# Minibinder against Csm2 from Methanococcaceae: replacements at a helical face

The binder covers a mostly helical face of Csm2, a small subunit of type III CRISPR complexes. Greasy target residues V58, I62, V98, L161, I162, A166 and A169 line much of this face, with Y94 and Y170 among them. Charged residues are mixed in: acidic D66, D95, E102 and E165, and basic R91, R99 and K125. A short target loop, L53 to E56, sits at one edge.

Target sequence: MNWKTHPNIKFKGGDNFMNDNKYKNQENKNQGNNQNQKENKAMDDYINKILNLNSENVGVLIKKADLLAKRIGDRKENNGKKYGISSSKLRDFYDYVVRIKESETGNWYLKLMLLKPKIVYHVNKEKNKDKREALRIFNSEMNKILAKIDKNNPKHFENFLIFFEAVVAYHKGYTKSK

The binder has 70 residues: two helices joined by a long, acidic loop.

Starting design: HSEEVAALRRLIRIFLRSLADDADDDDDDGGDDDDDDDDDDDASSSARRRRWRLRILAKLMELLPQAMSS

Co-folded model of the target and the binder:
């Protein structure tokens, strides 16, 4: 009952989205695992490439959107299928963000940050374990990107929307396997 | 290499479809024979949404040739 005995020191980084990977969560701060540090740097680097989209880094946005869509879609396992986030639910999140872009420019950052609790609400409400796991992955990855959005840079918001639409698009391919 | 180009083309197609679906949102004010044709500030919001998607589509179309040549 006390697996909370983590090192109790180290989630200052808070970039953990996987528990079973060695020390991926260990924090890139000086914990000393070079591969873990390189993977954390690569994650931060890809978020900056997504938010600062240009002709040289568009492939990163597309690859990461496809990867996220696969992780939150329907998956096959030895014991059958694990259902992911439904297409309608993912579109509801996307539509929320699009409406922010269309309705007002003055408060887009505050309204965009409200996506965070909106996703958490659906994680906590979801009773299906496999769908809840997919929602947790979605929550973790979107929070990492949202944390890097600069409220003074509306291009970050546009590029986030491009990424999000790509996730929705690829996700349709992964939810049709049923 | 060609998978990245294919993914970008798929993304462009999806934006084209989103744009077509936004054009169908003309039904948002399609009840205008109700002659509230003046007071839809939401019609202005719908027009802004379409303009935003056209801008994104144009940006993606500019990126496609560069992705194909790299």
């Amino acid at each position: 009952m006390n697996w909370k005995t983590h090192p109790n020191i180290k989630f200052k980084g808070g970039d953990n989205f996987m528990n079973d990977n060695k020390y991926k969560n260990q924090e890139n701060k000086n914990q000393g695992n070079n591969q873990n540090q390189k993977e954390n740097k690569a994650m931060d680097d890809y978020i900056n490439k997504i938010l600062n989209l240009n002709s040289e880094n568009v492939g990163v946005l597309i690859k990461k959107a496809d990867l996220l869509a696969k992780r939150i879609g329907d998956r096959k396992e030895n014991n059958g299928k694990k259902y992911g986030i439904s297409s309608s639910k993912l579109r509801d999140f996307y539509d929320y963000v699009v409406r922010i872009k269309e309705s007002e420019t003055g408060n887009w950052y505050l309204k965009l940050m409200l996506l965070k609790p909106k996703i958490v609400y659906h994680v906590n409400k979801e009773k299906n374990k496999d769908k809840r796991e997919a929602l947790r992955i979605f929550n973790s990855e979107m929070n990492k990107i949202l944390a890097k959005i600069d409220k003074n840079n509306p291009k970050h918001f546009e590029n986030f929307l491009i990424f999000f639409e790509a996730v929705v698009a690829y996700h349709k391919g992964y939810t049709k396997s049923k | 290499h060609s998978e990245e180009v294919a993914a970008l083309r798929r993304l462009i197609r999806i934006f084209l479809r989103s744009l077509a679906d936004d054009a169908d949102d003309d039904d948002d004010d399609g009840g205008d024979d109700d002659d509230d044709d003046d007071d839809d500030d939401d019609a202005s919001s719908s027009a802004r949404r379409r303009r935003w998607r056209l801008r994104i589509l144009a940006k993606l179309m500019e990126l496609l040739p560069q992705a194909m040549s790299s």

Every structure and outcome here is a prediction model's reading of the interface, not a lab measurement. Each design changes the working design, the best so far by prediction. A change is carried forward only if it improves on that; otherwise the next design starts from the same working design.

## 1. L8Q

L8Q replaces a leucine on the binder's first helix, and predicted binding is weaker. L8 lies against target V58 and I62. With Q8, the model no longer places the binder with confidence. A likely reason is polarity: glutamine is a poor substitute for a greasy side chain between two greasy neighbours.

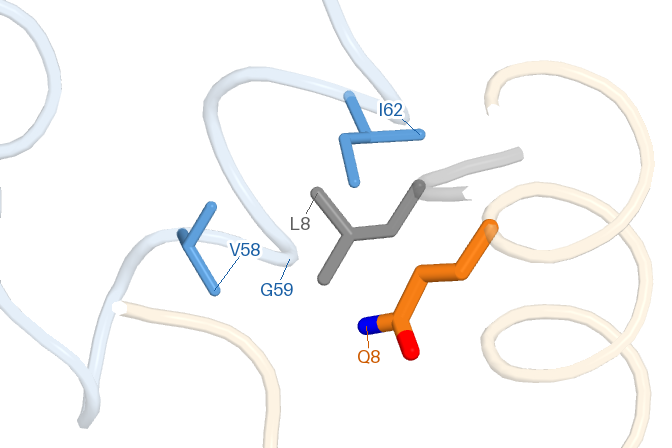
L8Q, with the old side chain in gray, the new one in orange and target residues V58, G59 and I62 in blue. In every panel, a dashed line is a polar contact in that particular model; the text counts only contacts that most of the models share.

## 2. A7V/R10I/Q66L

This design joins A7V and R10I on the first helix with Q66L near the end of the second. The set is predicted to be harmful. Before the change, binder A7 touches target I62, R10 only grazes Y170, and Q66 rests on S55. Afterwards the placement is uncertain, so none of the new contacts can be read. The contacts don't show which replacement is responsible.

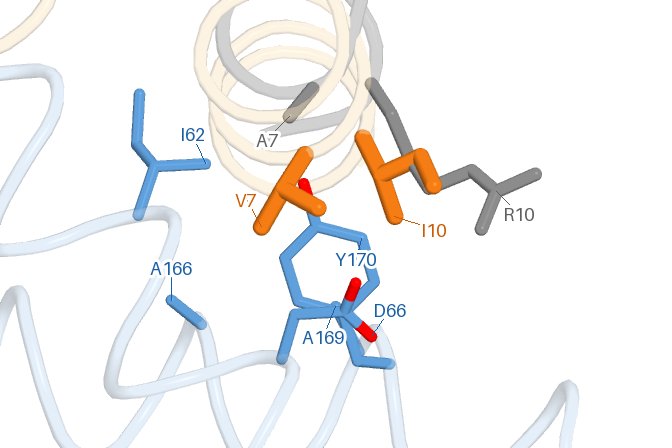
A7V and R10I, laid onto the earlier design's pose, near target I62, D66, A166, A169 and Y170.

## 3. F15L

F15L trims an aromatic ring on the first helix to a smaller greasy side chain. Predicted binding is stronger, and L15 enters the working design. F15 contacts target I162 and E165, while L15 contacts E165 and A169. The binder also shifts, and its loop residue D40 now forms a salt bridge with target R99, although binder R48 comes close to that same arginine with like charge. Perhaps the smaller side chain lets the helix settle differently.

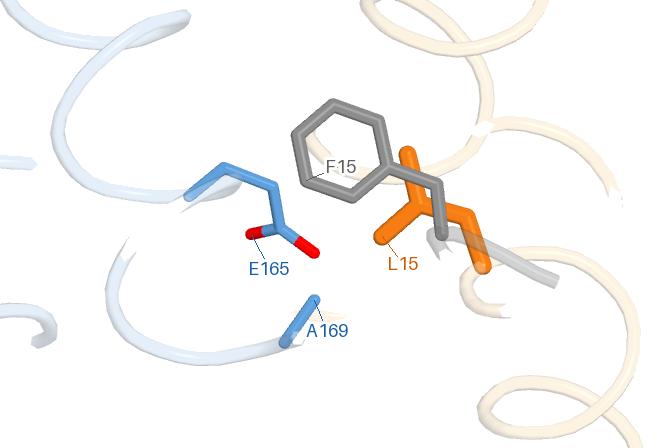
F15L, with the old binder laid onto the new pose, beside target E165 and A169.

## 4. L8V

L8V returns to position 8 with a side chain that is still greasy but shorter. It is predicted to be deleterious. L8 sits against target V58 and I62, and with V8 the model finds no placement it trusts. Since valine keeps the greasy character, the lost size is the likelier problem.

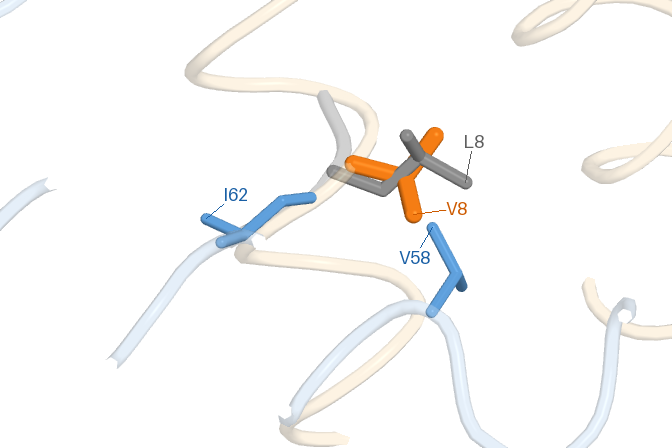
L8V beside target V58 and I62.

## 5. I56P

I56P puts a proline within the binder's second helix, and predicted binding is weaker. I56 touches target I162 and E165; with P56 the binder's position becomes unreliable. Proline disrupts helices, so the damage probably reaches beyond this one side chain.

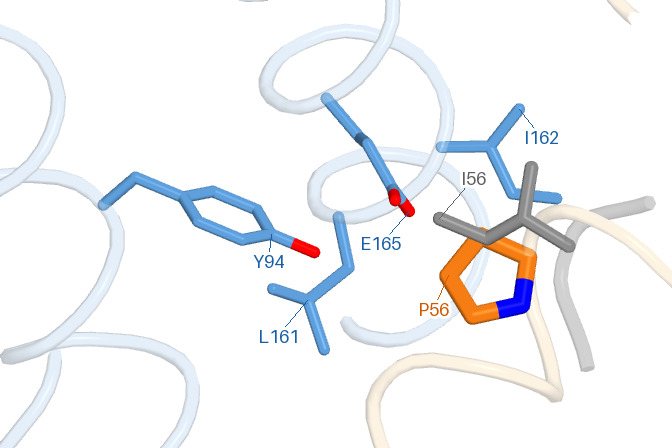
I56P near target Y94, L161, I162 and E165.

## 6. L11K

L11K swaps a greasy first-helix residue for a positively charged one. It is predicted to be very harmful, a large drop. L11 nestles against target I62, A166 and Y170, and with K11 the predicted placement is no longer dependable. The probable cause is a charge placed where the target offers mainly greasy and aromatic surface.

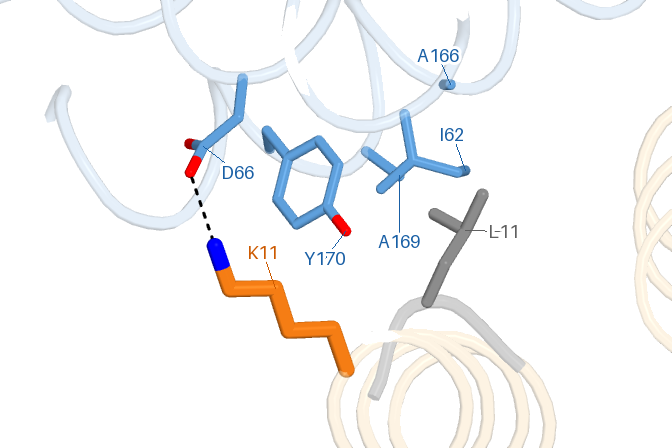
L11K near target I62, D66, A166, A169 and Y170.

## 7. I56T

I56T puts a smaller, partly polar side chain at position 56. It is predicted to be beneficial, and T56 joins the working design. Like I56, T56 contacts target I162 and E165. The pose shifts: the backbone of binder D24 gains a hydrogen bond to target R91, while L11 loses I62 and D40 loses R99. Threonine may suit this spot because one neighbour is greasy and the other acidic.

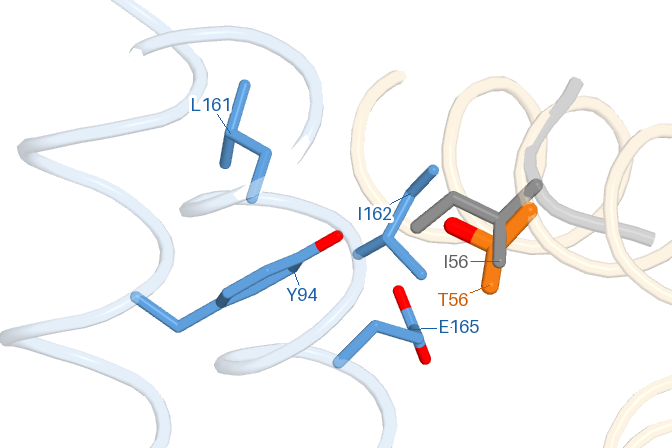
I56T near target Y94, L161, I162 and E165.

## 8. R53Q

R53Q removes a positive charge from the second helix, and predicted binding is weaker. R53 lies along target E165 and forms a salt bridge with it; Q53 keeps only the packing. Other contacts appear as the pose moves, including a salt bridge from binder R10 to target D66, but they don't make up the difference. Neutral glutamine cannot pair with the glutamate's charge, which plausibly explains the loss.

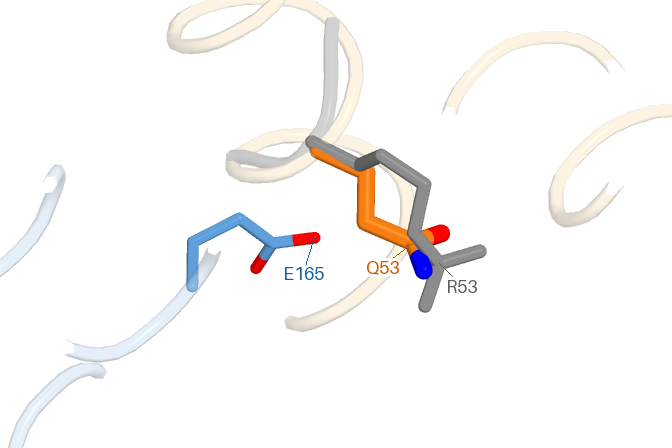
R53Q beside target E165.

## 9. S45Y

S45Y puts a large aromatic side chain at the start of the second helix. The replacement is predicted to be deleterious, even though it adds contacts. S45 hardly meets target D95, whereas Y45 rests on D95 and hydrogen-bonds to R99. Meanwhile, the hydrogen bond from the backbone of binder D24 to target R91 disappears. That loss may contribute, but the contacts don't fully explain the result.

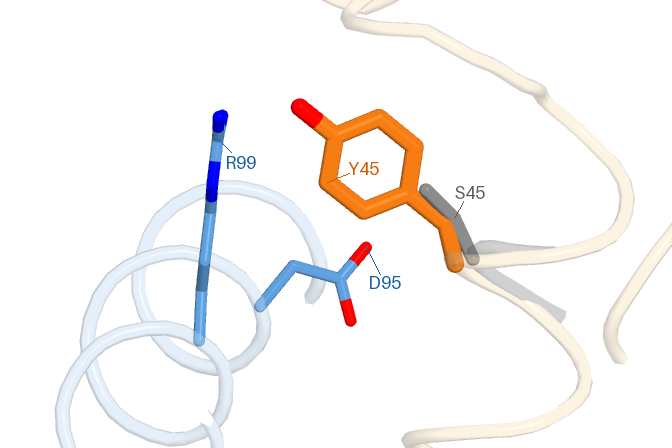
S45Y beside target D95 and R99.

## 10. L8F/L11I/L63M

Here three leucines change to other greasy residues: L8F and L11I on the first helix, and L63M on the second. Predicted binding is much weaker. L8 touches target V58 and I62, L11 touches A166 and Y170, and L63 touches L53, N54, S55 and V58. None of these contacts can be traced in the new design, whose placement is uncertain. All three positions stay greasy, so side-chain shape may matter, but the set cannot show where.

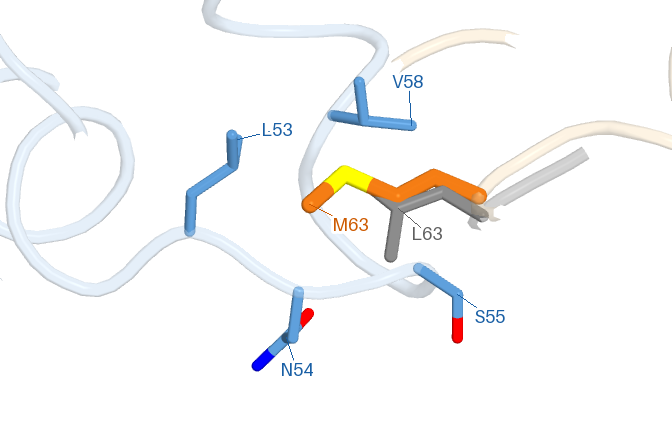
L63M beside target L53, N54, S55 and V58.

## 11. S18M/D37N/W52Q

This design combines S18M on the first helix, D37N in the loop and W52Q on the second helix. Predicted binding is stronger, and all three enter the working design. S18 has no steady target contact, while M18 reaches A169 and K172. D37 brushes K118, and N37 touches nothing steadily. W52 covers V98, K101, E102 and L161 and hydrogen-bonds to E102; Q52 keeps only V98 and L161. The new greasy contact at M18 may help, but the three effects cannot be separated.

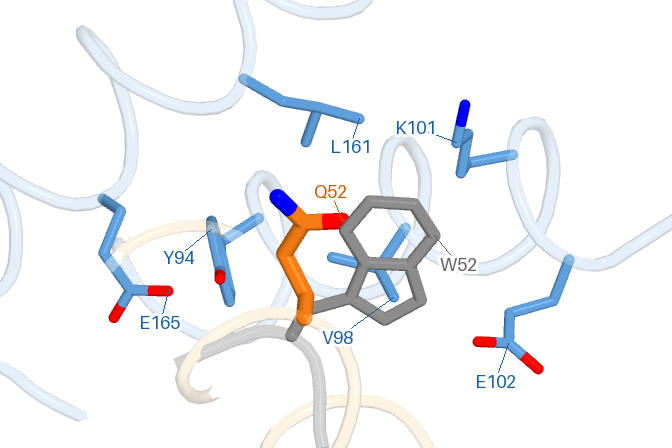
W52Q near target Y94, V98, K101, E102, L161 and E165.

## 12. D32V

D32V removes an acidic residue from the binder's loop, and the change is predicted to be neutral. D32 forms a salt bridge with target K125; V32 has no steady contact. This suggests that the charge pair adds little to predicted binding in this setting.

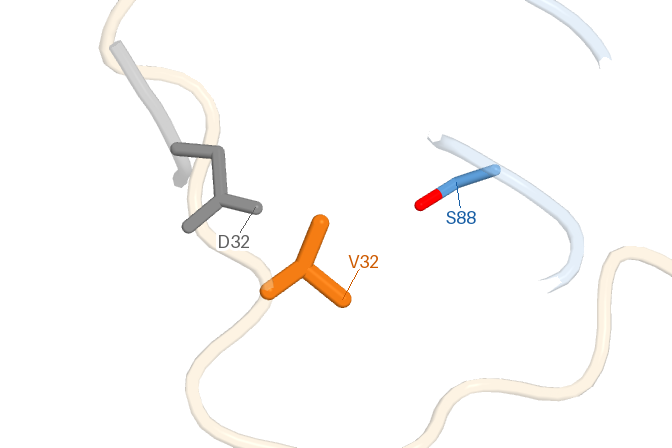
D32V, with the old binder laid onto the new pose, near target S88.

## 13. A7K/D40K/R55K

Three lysines arrive together: A7K on the first helix, D40K in the loop and R55K on the second helix. The combination is predicted to be very harmful. A7 lightly meets target I62 and Y170, D40 lies at the edge of contact with R99, and R55 forms a salt bridge with E102. The new pose is too uncertain to compare. Lysine at 40 would bring like charge towards R99, one possible problem among three.

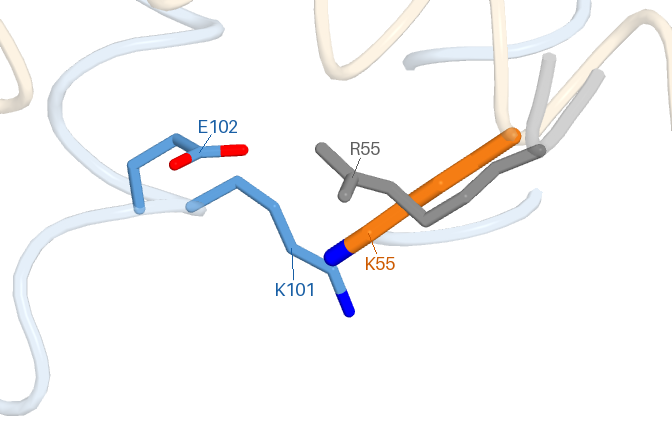
R55K, laid onto the earlier design's pose, beside target K101 and E102.

## 14. R10M/M18V/R49N

R10M and M18V alter the first helix, and R49N the second. Predicted binding is weaker. R10 loses its contact with target Y170, and M18 loses A169 and K172. R49, which touches R91, Y94 and D95 and forms a salt bridge with D95, becomes an asparagine that meets only Y94. Some contacts are gained, including a hydrogen bond from binder T56 to target E165. The lost charge pair at D95 is a plausible factor, though not an isolated one.

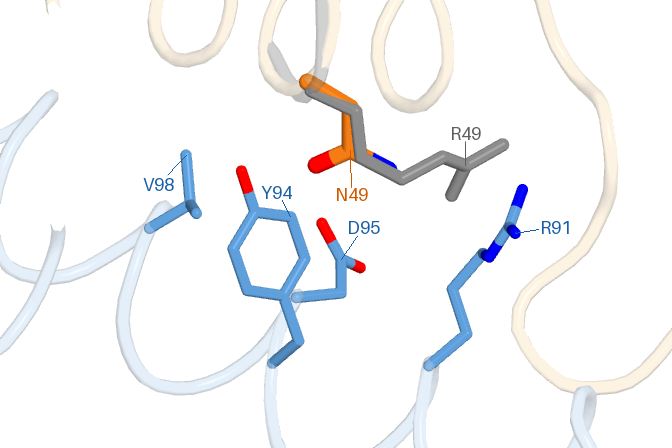
R49N near target R91, Y94, D95 and V98.

## 15. L11Q/D33N/L60Q

L11Q on the first helix, D33N in the loop and L60Q on the second helix make this set more polar or less charged. It is predicted to be strongly deleterious. L11 rests against target A166 and Y170, D33 has no steady contact, and L60 just reaches V58 and I162. The model loses confidence in the placement. Polar glutamine at 11 may be part of the cause, but the design doesn't isolate it.

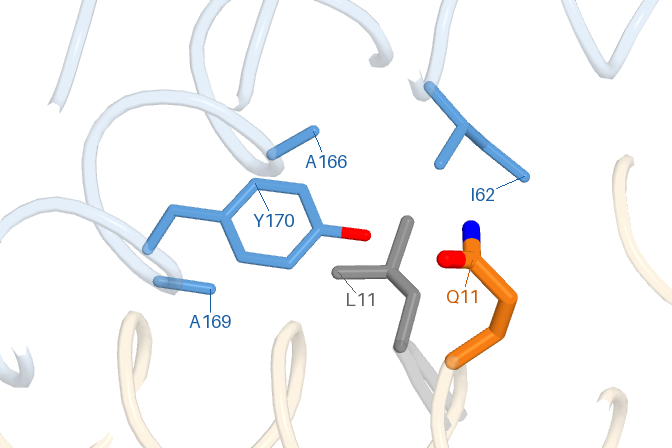
L11Q, laid onto the earlier design's pose, near target I62, A166, A169 and Y170.

## 16. L8D

L8D places a negative charge at position 8, and predicted binding is weaker. L8 contacts target V58 and I62, but D8 keeps only I62. As the pose shifts, binder L64 moves onto V58 and I62, while E4 loses G59 and D38 loses its salt bridge with R99. An acidic side chain is probably a poor match for this greasy pair.

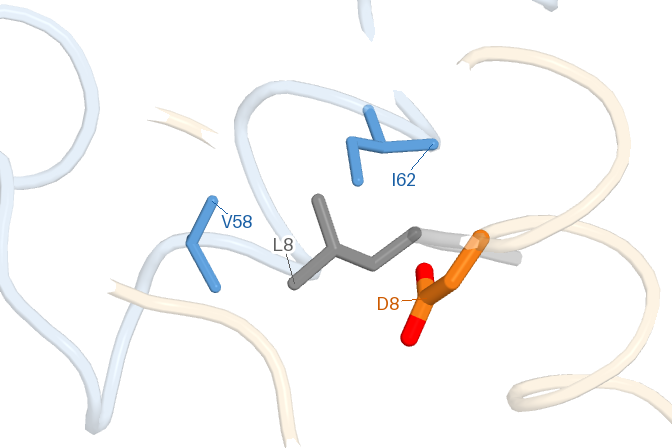
L8D beside target V58 and I62.

## 17. D26E/T56S/L60A

D26E keeps an acid in the loop, while T56S and L60A shrink two second-helix residues. Together they are predicted to be very harmful. D26 forms a salt bridge with target R91, T56 touches I162 and E165, and L60 has only slight contact with V58 and I162. No reliable placement emerges, and the contacts don't show which replacement matters.

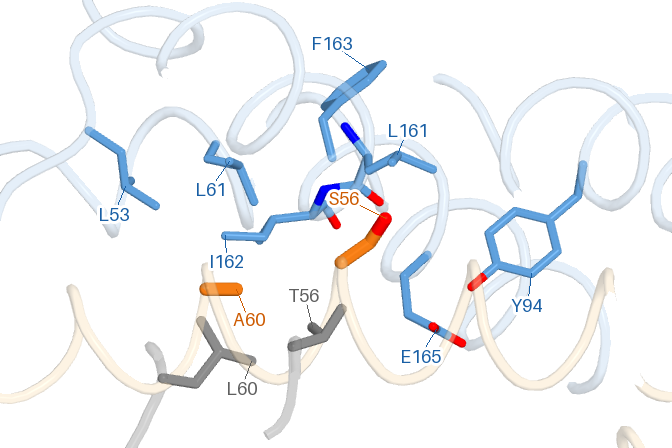
T56S and L60A, laid onto the earlier design's pose, near target L53, L61, Y94, L161, I162, F163 and E165.

## 18. D32Y/D38I/S45H

D32Y and D38I remove two loop acids, and S45H changes the start of the second helix. The set is predicted to be harmless, with binding about the same. The salt bridges from D32 to target K125 and from D38 to R99 both vanish, while H45 gains contact with D95. The new contact might offset a loss, or the loop pairs may matter little.

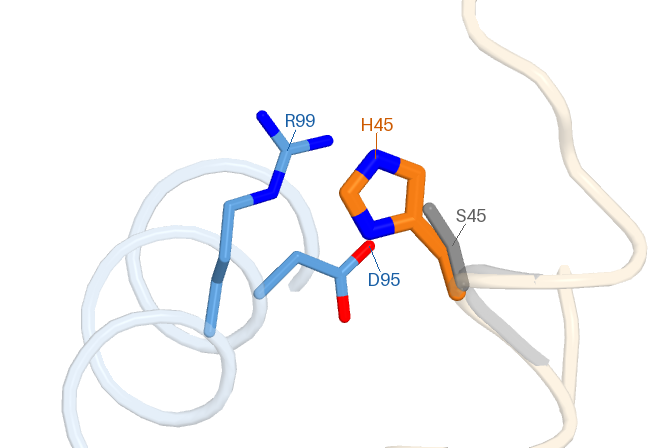
S45H beside target D95 and R99.

## The final design

The best design by prediction is the one from section 11. It differs from the start by F15L, S18M, D37N, W52Q and I56T, and its predicted binding is much stronger.

Final sequence: HSEEVAALRRLIRILLRMLADDADDDDDDGGDDDDDNDDDDDASSSARRRRQRLRTLAKLMELLPQAMSS

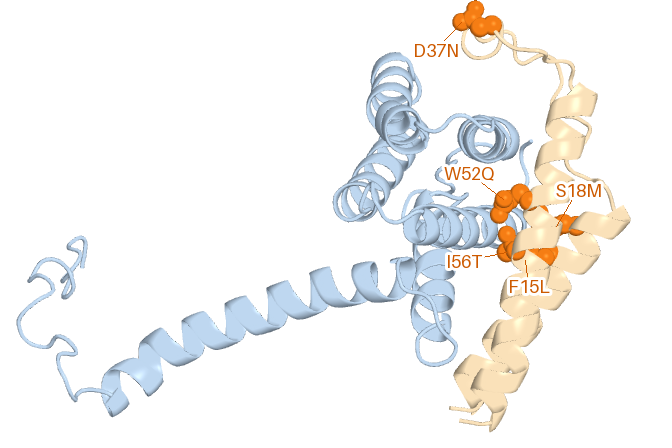
The whole final complex, with the target in pale blue, the binder in pale orange and the side chains that differ from the start as orange spheres.

## What this target wants from a binder

The predictions favor a greasy first helix. Leucine at binder position 8, against target V58 and I62, is the best-supported choice: glutamine, valine and aspartate each weaken predicted binding on their own. Leucine at 11, facing A166 and Y170, also looks important. Lysine there is strongly unfavorable alone, while glutamine and isoleucine appear only in sets that do poorly. At 15, leucine is preferred to phenylalanine. Methionine at 18 adds contact with A169 and K172, but its benefit is not isolated.

The second helix needs positive charge facing the target's acids. Arginine at 53, paired with E165, is directly supported. Arginines at 49 and 55 pair with D95 and E102, but their replacements were tried only in sets. Threonine at 56 is favored over isoleucine, and proline is best avoided there. Leucine at 63 contacts the loop around L53 to S55, though its own value is untested. Glutamine at 52 is compatible with the best design, but it arrived alongside other changes.

The loop acids look more tolerant, at least at 32, where valine is neutral. Losing the acid at 38 is harmless within one set, which leaves its own effect unclear. Above all, the predictions advise against polar or charged residues at position 8 and lysine at 11, and against judging a replacement by its added contacts alone: tyrosine at 45 gains them and still weakens predicted binding.